Designing a minibinder against a cobalamin adenosyltransferase

The target was cob(I)yrinic acid a,c-diamide adenosyltransferase from Eubacterium.

Target sequence: MNMLHIKCGDGVGKTTSAVGQAVRMLGYNKKVIFVQFMKDGLSGEINFLKNNSNIYVLHPTGPIKFIWNMTDSEKSDLKDIHTNLIKETEKILKSEHISMVIFDEFNSANELNLLDKDYAYKIICEYKDKTEIILTGRNPEEKYVEISDYISEINCIKHPFESGVNARKGIEY

Starting binder: VSHHYGGYTIEDMRELLESLLEGYEAGDIRMTESEFEELLELIEIVERNPDHLSDEQAERIMDFLRKMRYRALEYGVV

Backbone model:
């Protein structure tokens, strides 16, 4: 039996919580697909995960502009890149047994219309009872909330940014 | 002559740093005072070194860009 999870809210821990679940699954020698949206795969946890033979790590390659500085053409290109990550995920799911799929920052890419929203919904609905699926990001779209089995909201109660502390390598990124 | 640092050219770095400055001024991304001061220093480094960066300079810029990507996704406008 497999279920759909959402990890949402404005607090720290959404991505790292999903990575922790991947590590648990990998500890039982199960296969995982870890997909990042909006990121180019340069954070420390991604480099660590890529060394394991039971996890596929998918993410955009090359420089990604910040959203406020993208042209419509650049947004369209990123939309295609993100949609292809989901197509690659579907291809793997059709060819082998996968115990868990993590779509990291999916909620953000979906909210910004930076993926094919109808295709993504179709794939998630089709596979949510065949593999464990985890969606992360601040603001999930309501239709995903309605079909989910777990929703974990992490709220920021206190954060050292508000007292002038910089983001720290290994802690925030 | 163009250089590559982890798949990024110096021009890519310059454009991203300038985008962060524009975003900060427009309120699209938040930075601490110390982070903003570092942004200005990194822009100067890229402007003074258009053809070549030391490994240390490139890593410092790339680390800052990763930091700001996190900030945009977790604490600001994406």
């Amino acid at each position: 039996m497999n279920m759909l999870h959402i990890k949402c809210g404005d607090g720290v821990g959404k991505t790292t919580s999903a990575v922790g679940q991947a590590v648990r699954m990998l500890g039982y020698n199960k296969k995982v697909i870890f997909v990042q949206f909006m990121k180019d795969g340069l954070s420390g946890e991604i480099n660590f995960l890529k060394n394991n033979s039971n996890i596929y790590v998918l993410h955009p390659t090359g420089p990604i502009k910040f959203i406020w500085n993208m042209t419509d053409s650049e947004k369209s290109d990123l939309k295609d890149i993100h949609t292809n990550l989901i197509k690659e995920t579907e291809k793997i799911l059709k060819s082998e047994h996968i115990s868990m799929v993590i779509f990291d920052e999916f909620n953000s890419a979906n909210e910004l219309n930076l993926l094919d929203k109808d295709y993504a919904y179709k794939i998630i609905c089709e596979y949510k009872d065949k593999t464990e699926i985890i969606l992360t990001g601040r603001n999930p779209e309501e239709k995903y909330v309605e079909i989910s089995d777990y929703i974990s909201e992490i709220n920021c109660i206190k954060h050292p940014f508000e007292s002038g502390v910089n983001a720290r390598k290994g802690i925030e990124y | 002559v163009s250089h590559h640092y982890g798949g990024y050219t110096i021009e890519d770095m310059r454009e991203l740093l300038e985008s962060l400055l524009e975003g900060y001024e427009a309120g699209d991304i938040r930075m601490t005072e110390s982070e903003f001061e570092e942004l200005l220093e990194l822009i100067e480094i890229v402007e003074r070194n258009p053809d070549h960066l030391s490994d240390e300079q490139a890593e410092r810029i790339m680390d800052f860009l990763r930091k700001m990507r996190y900030r945009a996704l977790e604490y600001g406008v994406v």

All structures and binding outcomes here were computed, and none was measured experimentally.

The first trial changed binder glycine 23 to methionine and glutamate 35 to phenylalanine. The variant was predicted to bind far worse than the starting design, which remained the template for further substitutions. Gly23 had grazed target Trp68, while Glu35 had packed against target Asn166 and hydrogen-bonded to the Ala167 backbone. No reliable pose emerged to show what replaced these contacts.

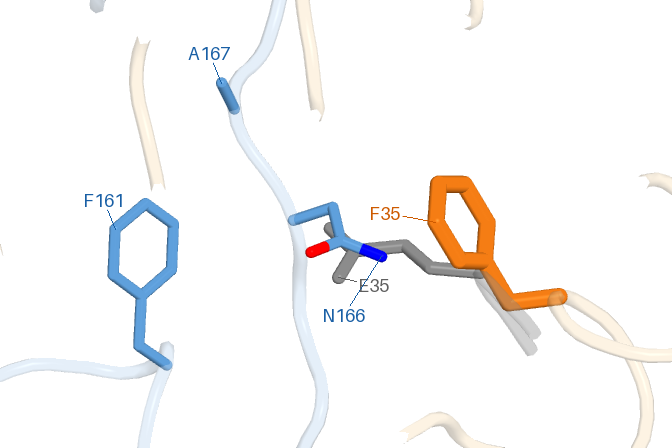
Glutamate 35 to phenylalanine near target Phe161, Asn166 and Ala167, with the old side chain gray, the new one orange and target residues blue. In every panel, a dashed line is a polar contact in that particular model; some don't hold up in repeat predictions, and the text doesn't count them.

Next came aspartate 28 to methionine and glutamate 35 to arginine. The prediction was much weaker binding. Loop residue 28 still rested on target Trp68, but Arg35, in helix 2, lost the hydrogen bond to target Ala167. Binder Arg30 and Thr32 also lost their bonds to target Glu162 and Asn166, suggesting that this whole patch had loosened.

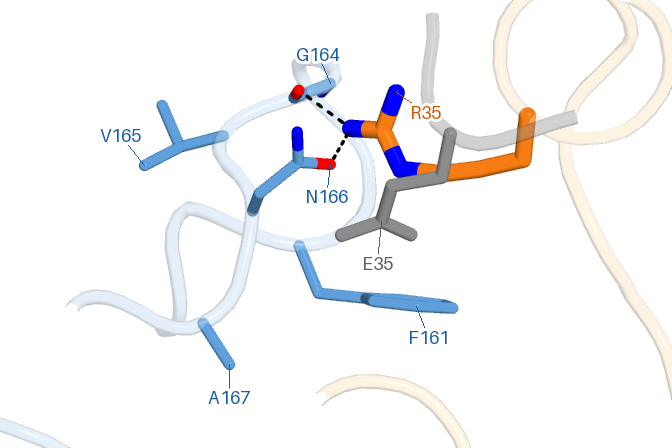
Glutamate 35 to arginine, with target Phe161, Asn166 and Ala167.

With glycine 23 to aspartate, leucine 65 to isoleucine and tyrosine 70 to isoleucine, predicted affinity fell sharply. Asp23 hydrogen-bonded to target Trp68 and Asn69, but binder Ser19 lost its hold on both. In helix 3, position 65 stayed marginal, and Ile70 reached only target Tyr173, where the larger tyrosine had also covered Ala167 and Glu172.

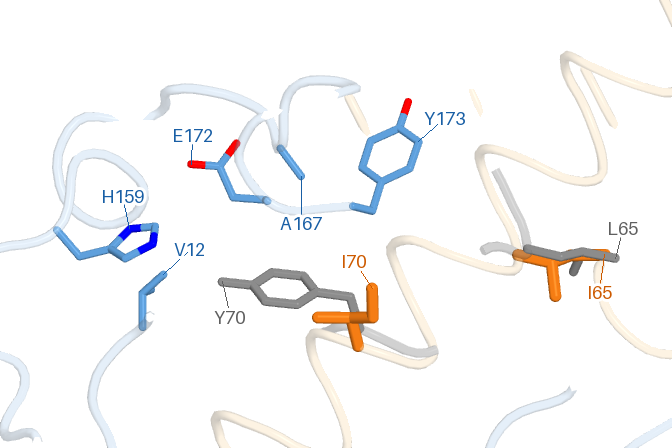
Tyrosine 70 to isoleucine and leucine 65 to isoleucine, with target Ala167, Glu172 and Tyr173.

A variant carrying serine 19 to asparagine and tyrosine 75 to leucine underperformed the template in predicted binding. Asn19, in helix 1, kept the backbone hydrogen bond to target Trp68 but lost serine's side-chain bond. Leu75 packed more closely on target His159 and Phe161, while binder Glu74 lost its salt bridge to target Lys14.

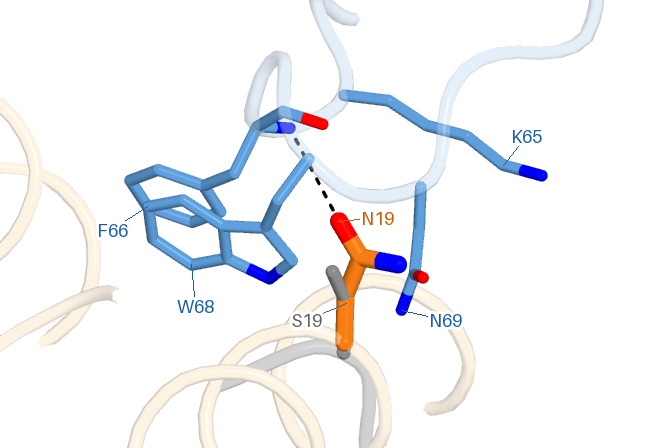
Serine 19 to asparagine, with target Trp68 and Asn69.

The next trial paired aspartate 28 to isoleucine with tyrosine 70 to glutamate. Binding was predicted to improve, and both substitutions entered the template. Ile28 offered a nonpolar side chain to target Trp68. Glu70 still packed against target Tyr173 and added a salt bridge to Lys39. That charge pairing plausibly helped, although neither substitution was tested alone.

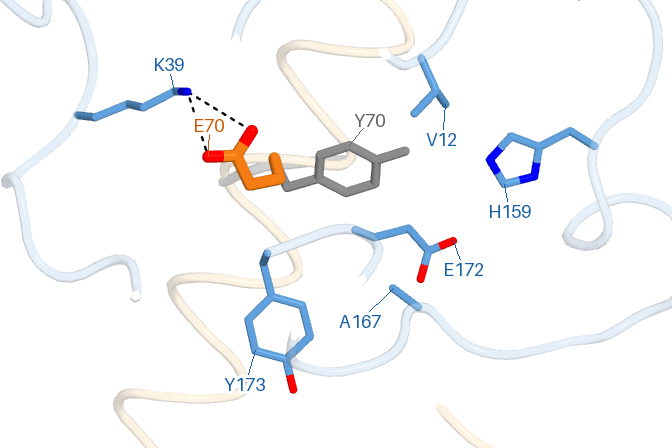
Tyrosine 70 to glutamate, with target Lys39, Glu172 and Tyr173.

Once aspartate 63 to valine, arginine 66 to leucine and glutamate 70 to threonine were in place, predicted affinity was lower. These helix 3 residues gave up salt bridges to target Lys169 and Lys39 and a hydrogen bond to the Leu42 backbone. Val63 and Leu66 packed on target Tyr173, but nonpolar contact apparently could not replace those pairings.

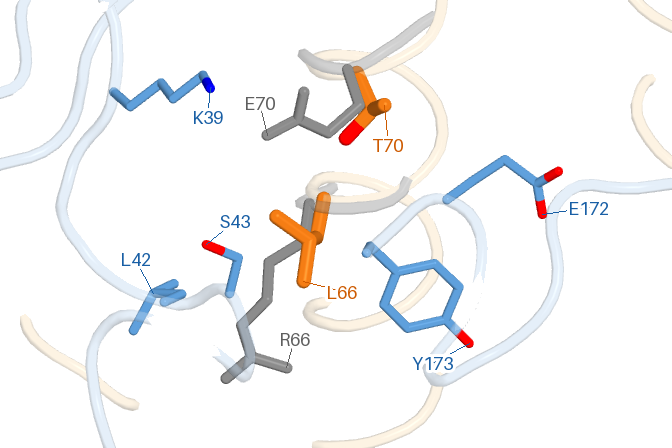
Arginine 66 to leucine and glutamate 70 to threonine, with target Lys39, Leu42, Ser43 and Tyr173.

The combination of tyrosine 8 to phenylalanine, leucine 16 to isoleucine and methionine 68 to isoleucine fell far below the template in predicted binding. Without a hydroxyl, loop residue 8 lost its hydrogen bond to target Asp40. Ile16 kept target Phe66 but let go of Lys65, and Ile68's closer contact with that phenylalanine did not appear to compensate.

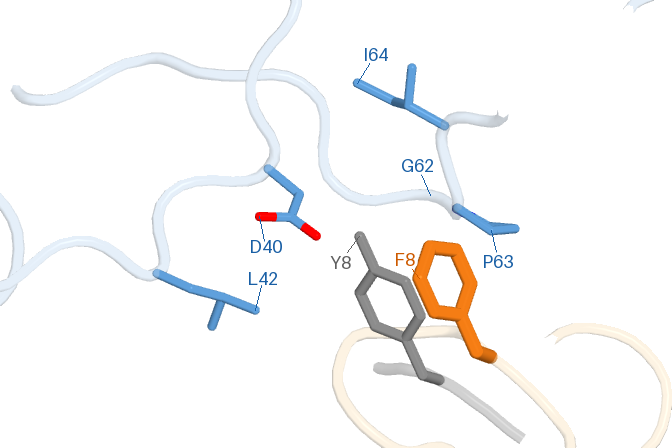
Tyrosine 8 to phenylalanine, with target Asp40 and Pro63.

For glycine 6 to leucine, tyrosine 8 to glutamine and serine 19 to isoleucine, the prediction was a large loss of binding. Leu6 found no stable partner, and Gln8 retained target Pro63 but not Asp40. Ile19 traded serine's hydrogen bonds for packing against target Phe66, Trp68 and Asn69, a surface that may prefer a small polar residue here.

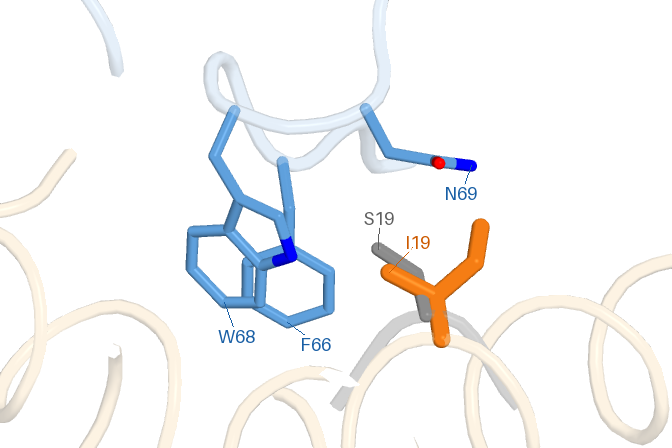
Serine 19 to isoleucine, with target Phe66, Trp68 and Asn69.

After isoleucine 28 to leucine, arginine 30 to tyrosine and lysine 67 to arginine, modelled affinity dropped. Leu28 and Arg67 kept their predecessors' partners. Tyr30 still lay against target Phe161, but it could not form arginine's salt bridge to Glu162, the most visible cost of the three.

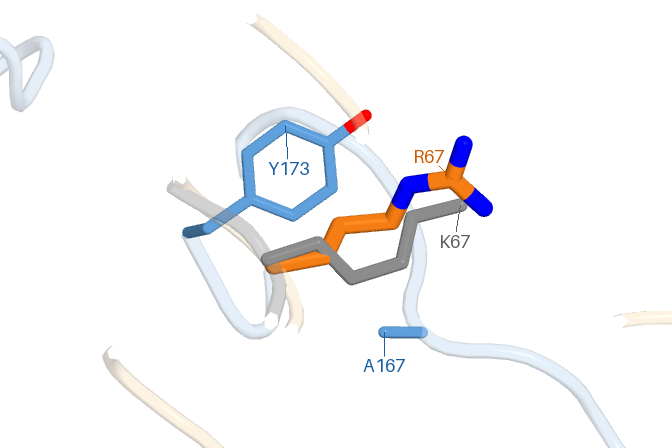
Lysine 67 to arginine, with target Ala167 and Tyr173.

The variant with leucine 20 to tryptophan, glutamate 35 to methionine and valine 78 to leucine was predicted to trail the template badly. Trp20 added bulk against target Phe66 and Trp68 without gaining partners, and Met35 lacked the hydrogen bond to target Ala167. At the binder's C-terminus, Leu78 kept target Met38 but lost valine's packing on Ile67 and Leu112.

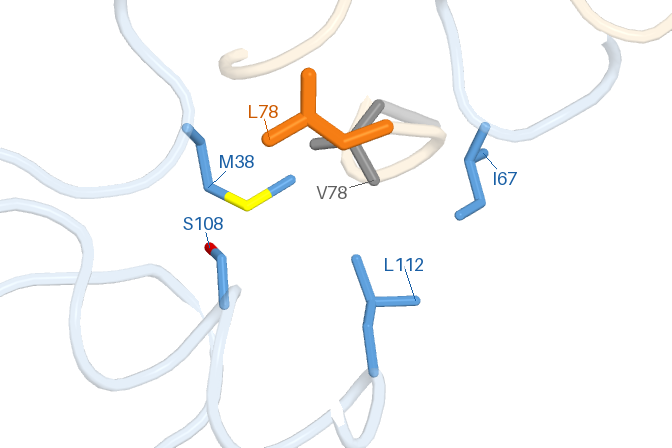
Valine 78 to leucine, with target Met38, Ile67 and Leu112.

Another trial combined leucine 16 to glutamine with glutamate 35 to leucine. Much poorer binding was predicted. Gln16 hydrogen-bonded to the backbone of target Ile64 but abandoned Lys65 and Phe66, probably a poor exchange beside an aromatic ring. Leu35 touched target Asn166 but had no polar group to offer Ala167.

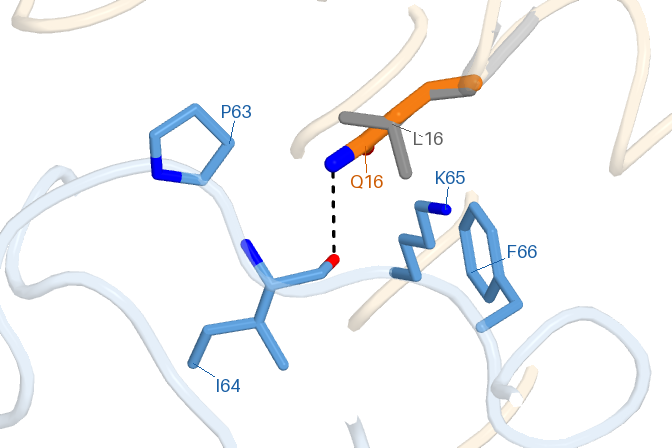
Leucine 16 to glutamine, with target Ile64, Lys65 and Phe66.

With serine 19 to phenylalanine, glutamate 22 to aspartate and glutamate 70 to arginine, expected affinity was far lower. Phe19 lost serine's side-chain hydrogen bonds, and the shorter Asp22 no longer bonded to target Asn69. Arg70 found a salt bridge with target Glu45 but put a positive charge beside Lys39, where an attraction had been.

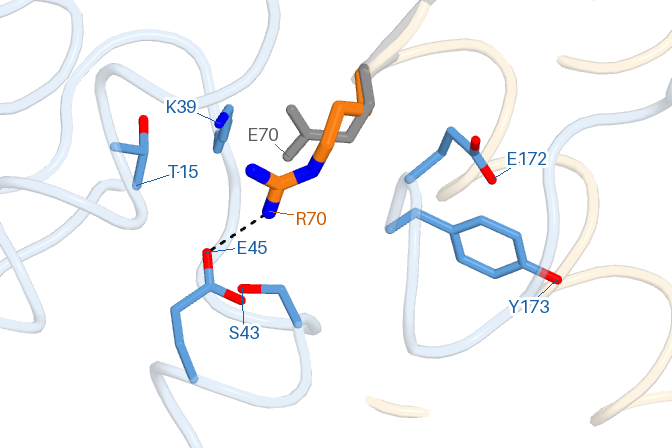
Glutamate 70 to arginine, with target Lys39, Glu45 and Tyr173.

The variant combining glutamate 47 to arginine, lysine 67 to alanine and valine 78 to alanine outperformed the template in predicted binding, and all three were carried forward. The contacts did not readily explain this. Position 47 had no lasting target contact either way, Ala67 kept only target Tyr173, and Ala78 merely brushed target Ile67 and Leu112. Binder Tyr8 and Arg66 did gain packing on target Leu42 and Tyr173, respectively, so the smaller side chains may have let the binder settle differently.

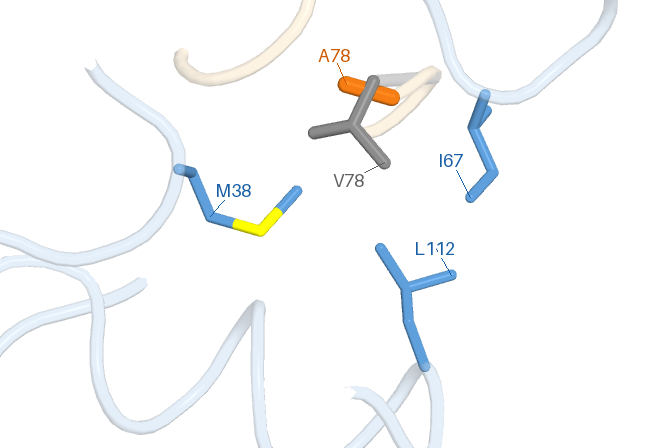
Valine 78 to alanine, with target Met38, Ile67 and Leu112.

Then came glutamate 15 to aspartate, glutamate 35 to threonine and arginine 71 to lysine. The prediction was reduced binding. Asp15 lost a faint contact with target Lys65, and Lys71 stayed on target Phe161. Thr35 hydrogen-bonded to target Asn166 instead of Ala167, while binder Arg30 came away from target Phe161 and Glu162.

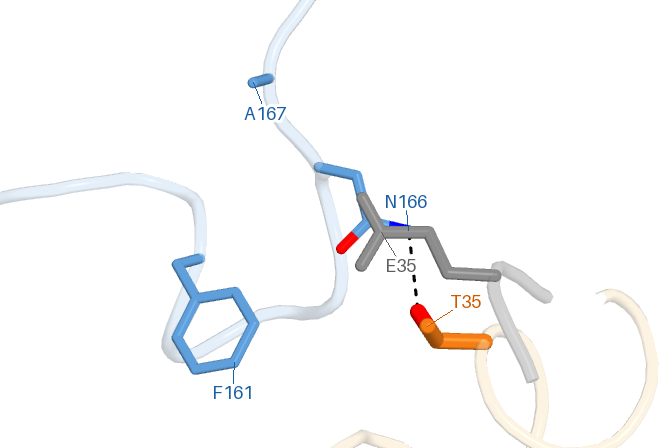
Glutamate 35 to threonine, with target Phe161, Asn166 and Ala167.

Once glutamate 35 to aspartate and alanine 78 to aspartate were introduced, predicted affinity was much lower. Asp35 kept the charge but hardly reached target Asn166 and lost Ala167, suggesting that length mattered. Asp78 made no stable contact, perhaps because a charge suited the nonpolar target Ile67 and Leu112 poorly.

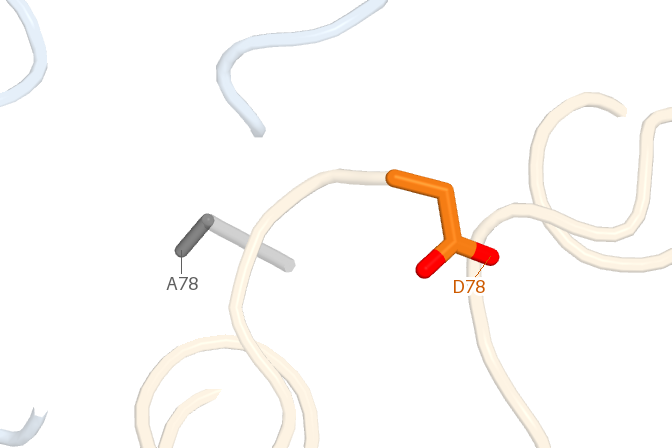
Alanine 78 to aspartate, with the old binder overlaid on the new pose and no target residue near enough to draw.

The best design had a confidently modelled interface and was predicted to bind better than the start. It carried aspartate 28 to isoleucine, glutamate 47 to arginine, lysine 67 to alanine, tyrosine 70 to glutamate and valine 78 to alanine.

Final binder: VSHHYGGYTIEDMRELLESLLEGYEAGIIRMTESEFEELLELIEIVRRNPDHLSDEQAERIMDFLRAMRERALEYGVA

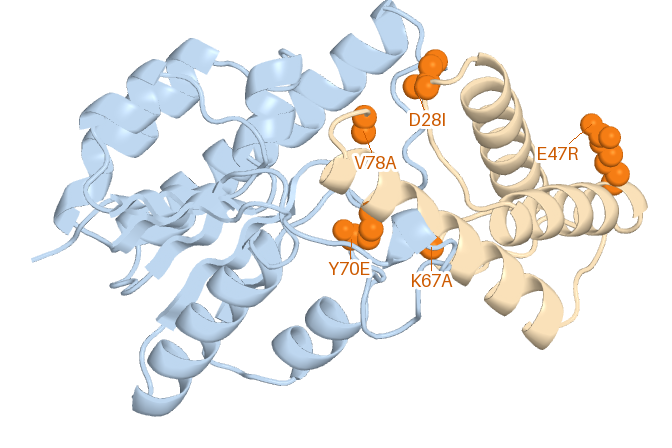
The final complex, with the target pale blue, the binder pale orange and side chains that differ from the start as orange spheres.

Because substitutions always came in groups, each preference was an inference. Around target Phe66 and Trp68, the predictions favored nonpolar packing from binder Leu16, Leu20 and Ile28, with a small hydrogen-bonding serine at 19. They also favored binder Tyr8, with its hydroxyl for target Asp40, and Arg30, paired with target Glu162. Binder Glu35 appeared to need both length and a hydrogen-bond acceptor to reach target Ala167, and every variant replacing it fared worse.

Along helix 3, the predictions favored acidic residues at binder positions 63 and 70, facing target Lys169 and Lys39, with arginine at 66 and room for alanine at 67 and 78. They disfavored extra bulk at 19 and 20, a polar residue at 16, a positive charge at 70, a negative one at 78, and trading established hydrogen bonds or salt bridges for nonpolar contact.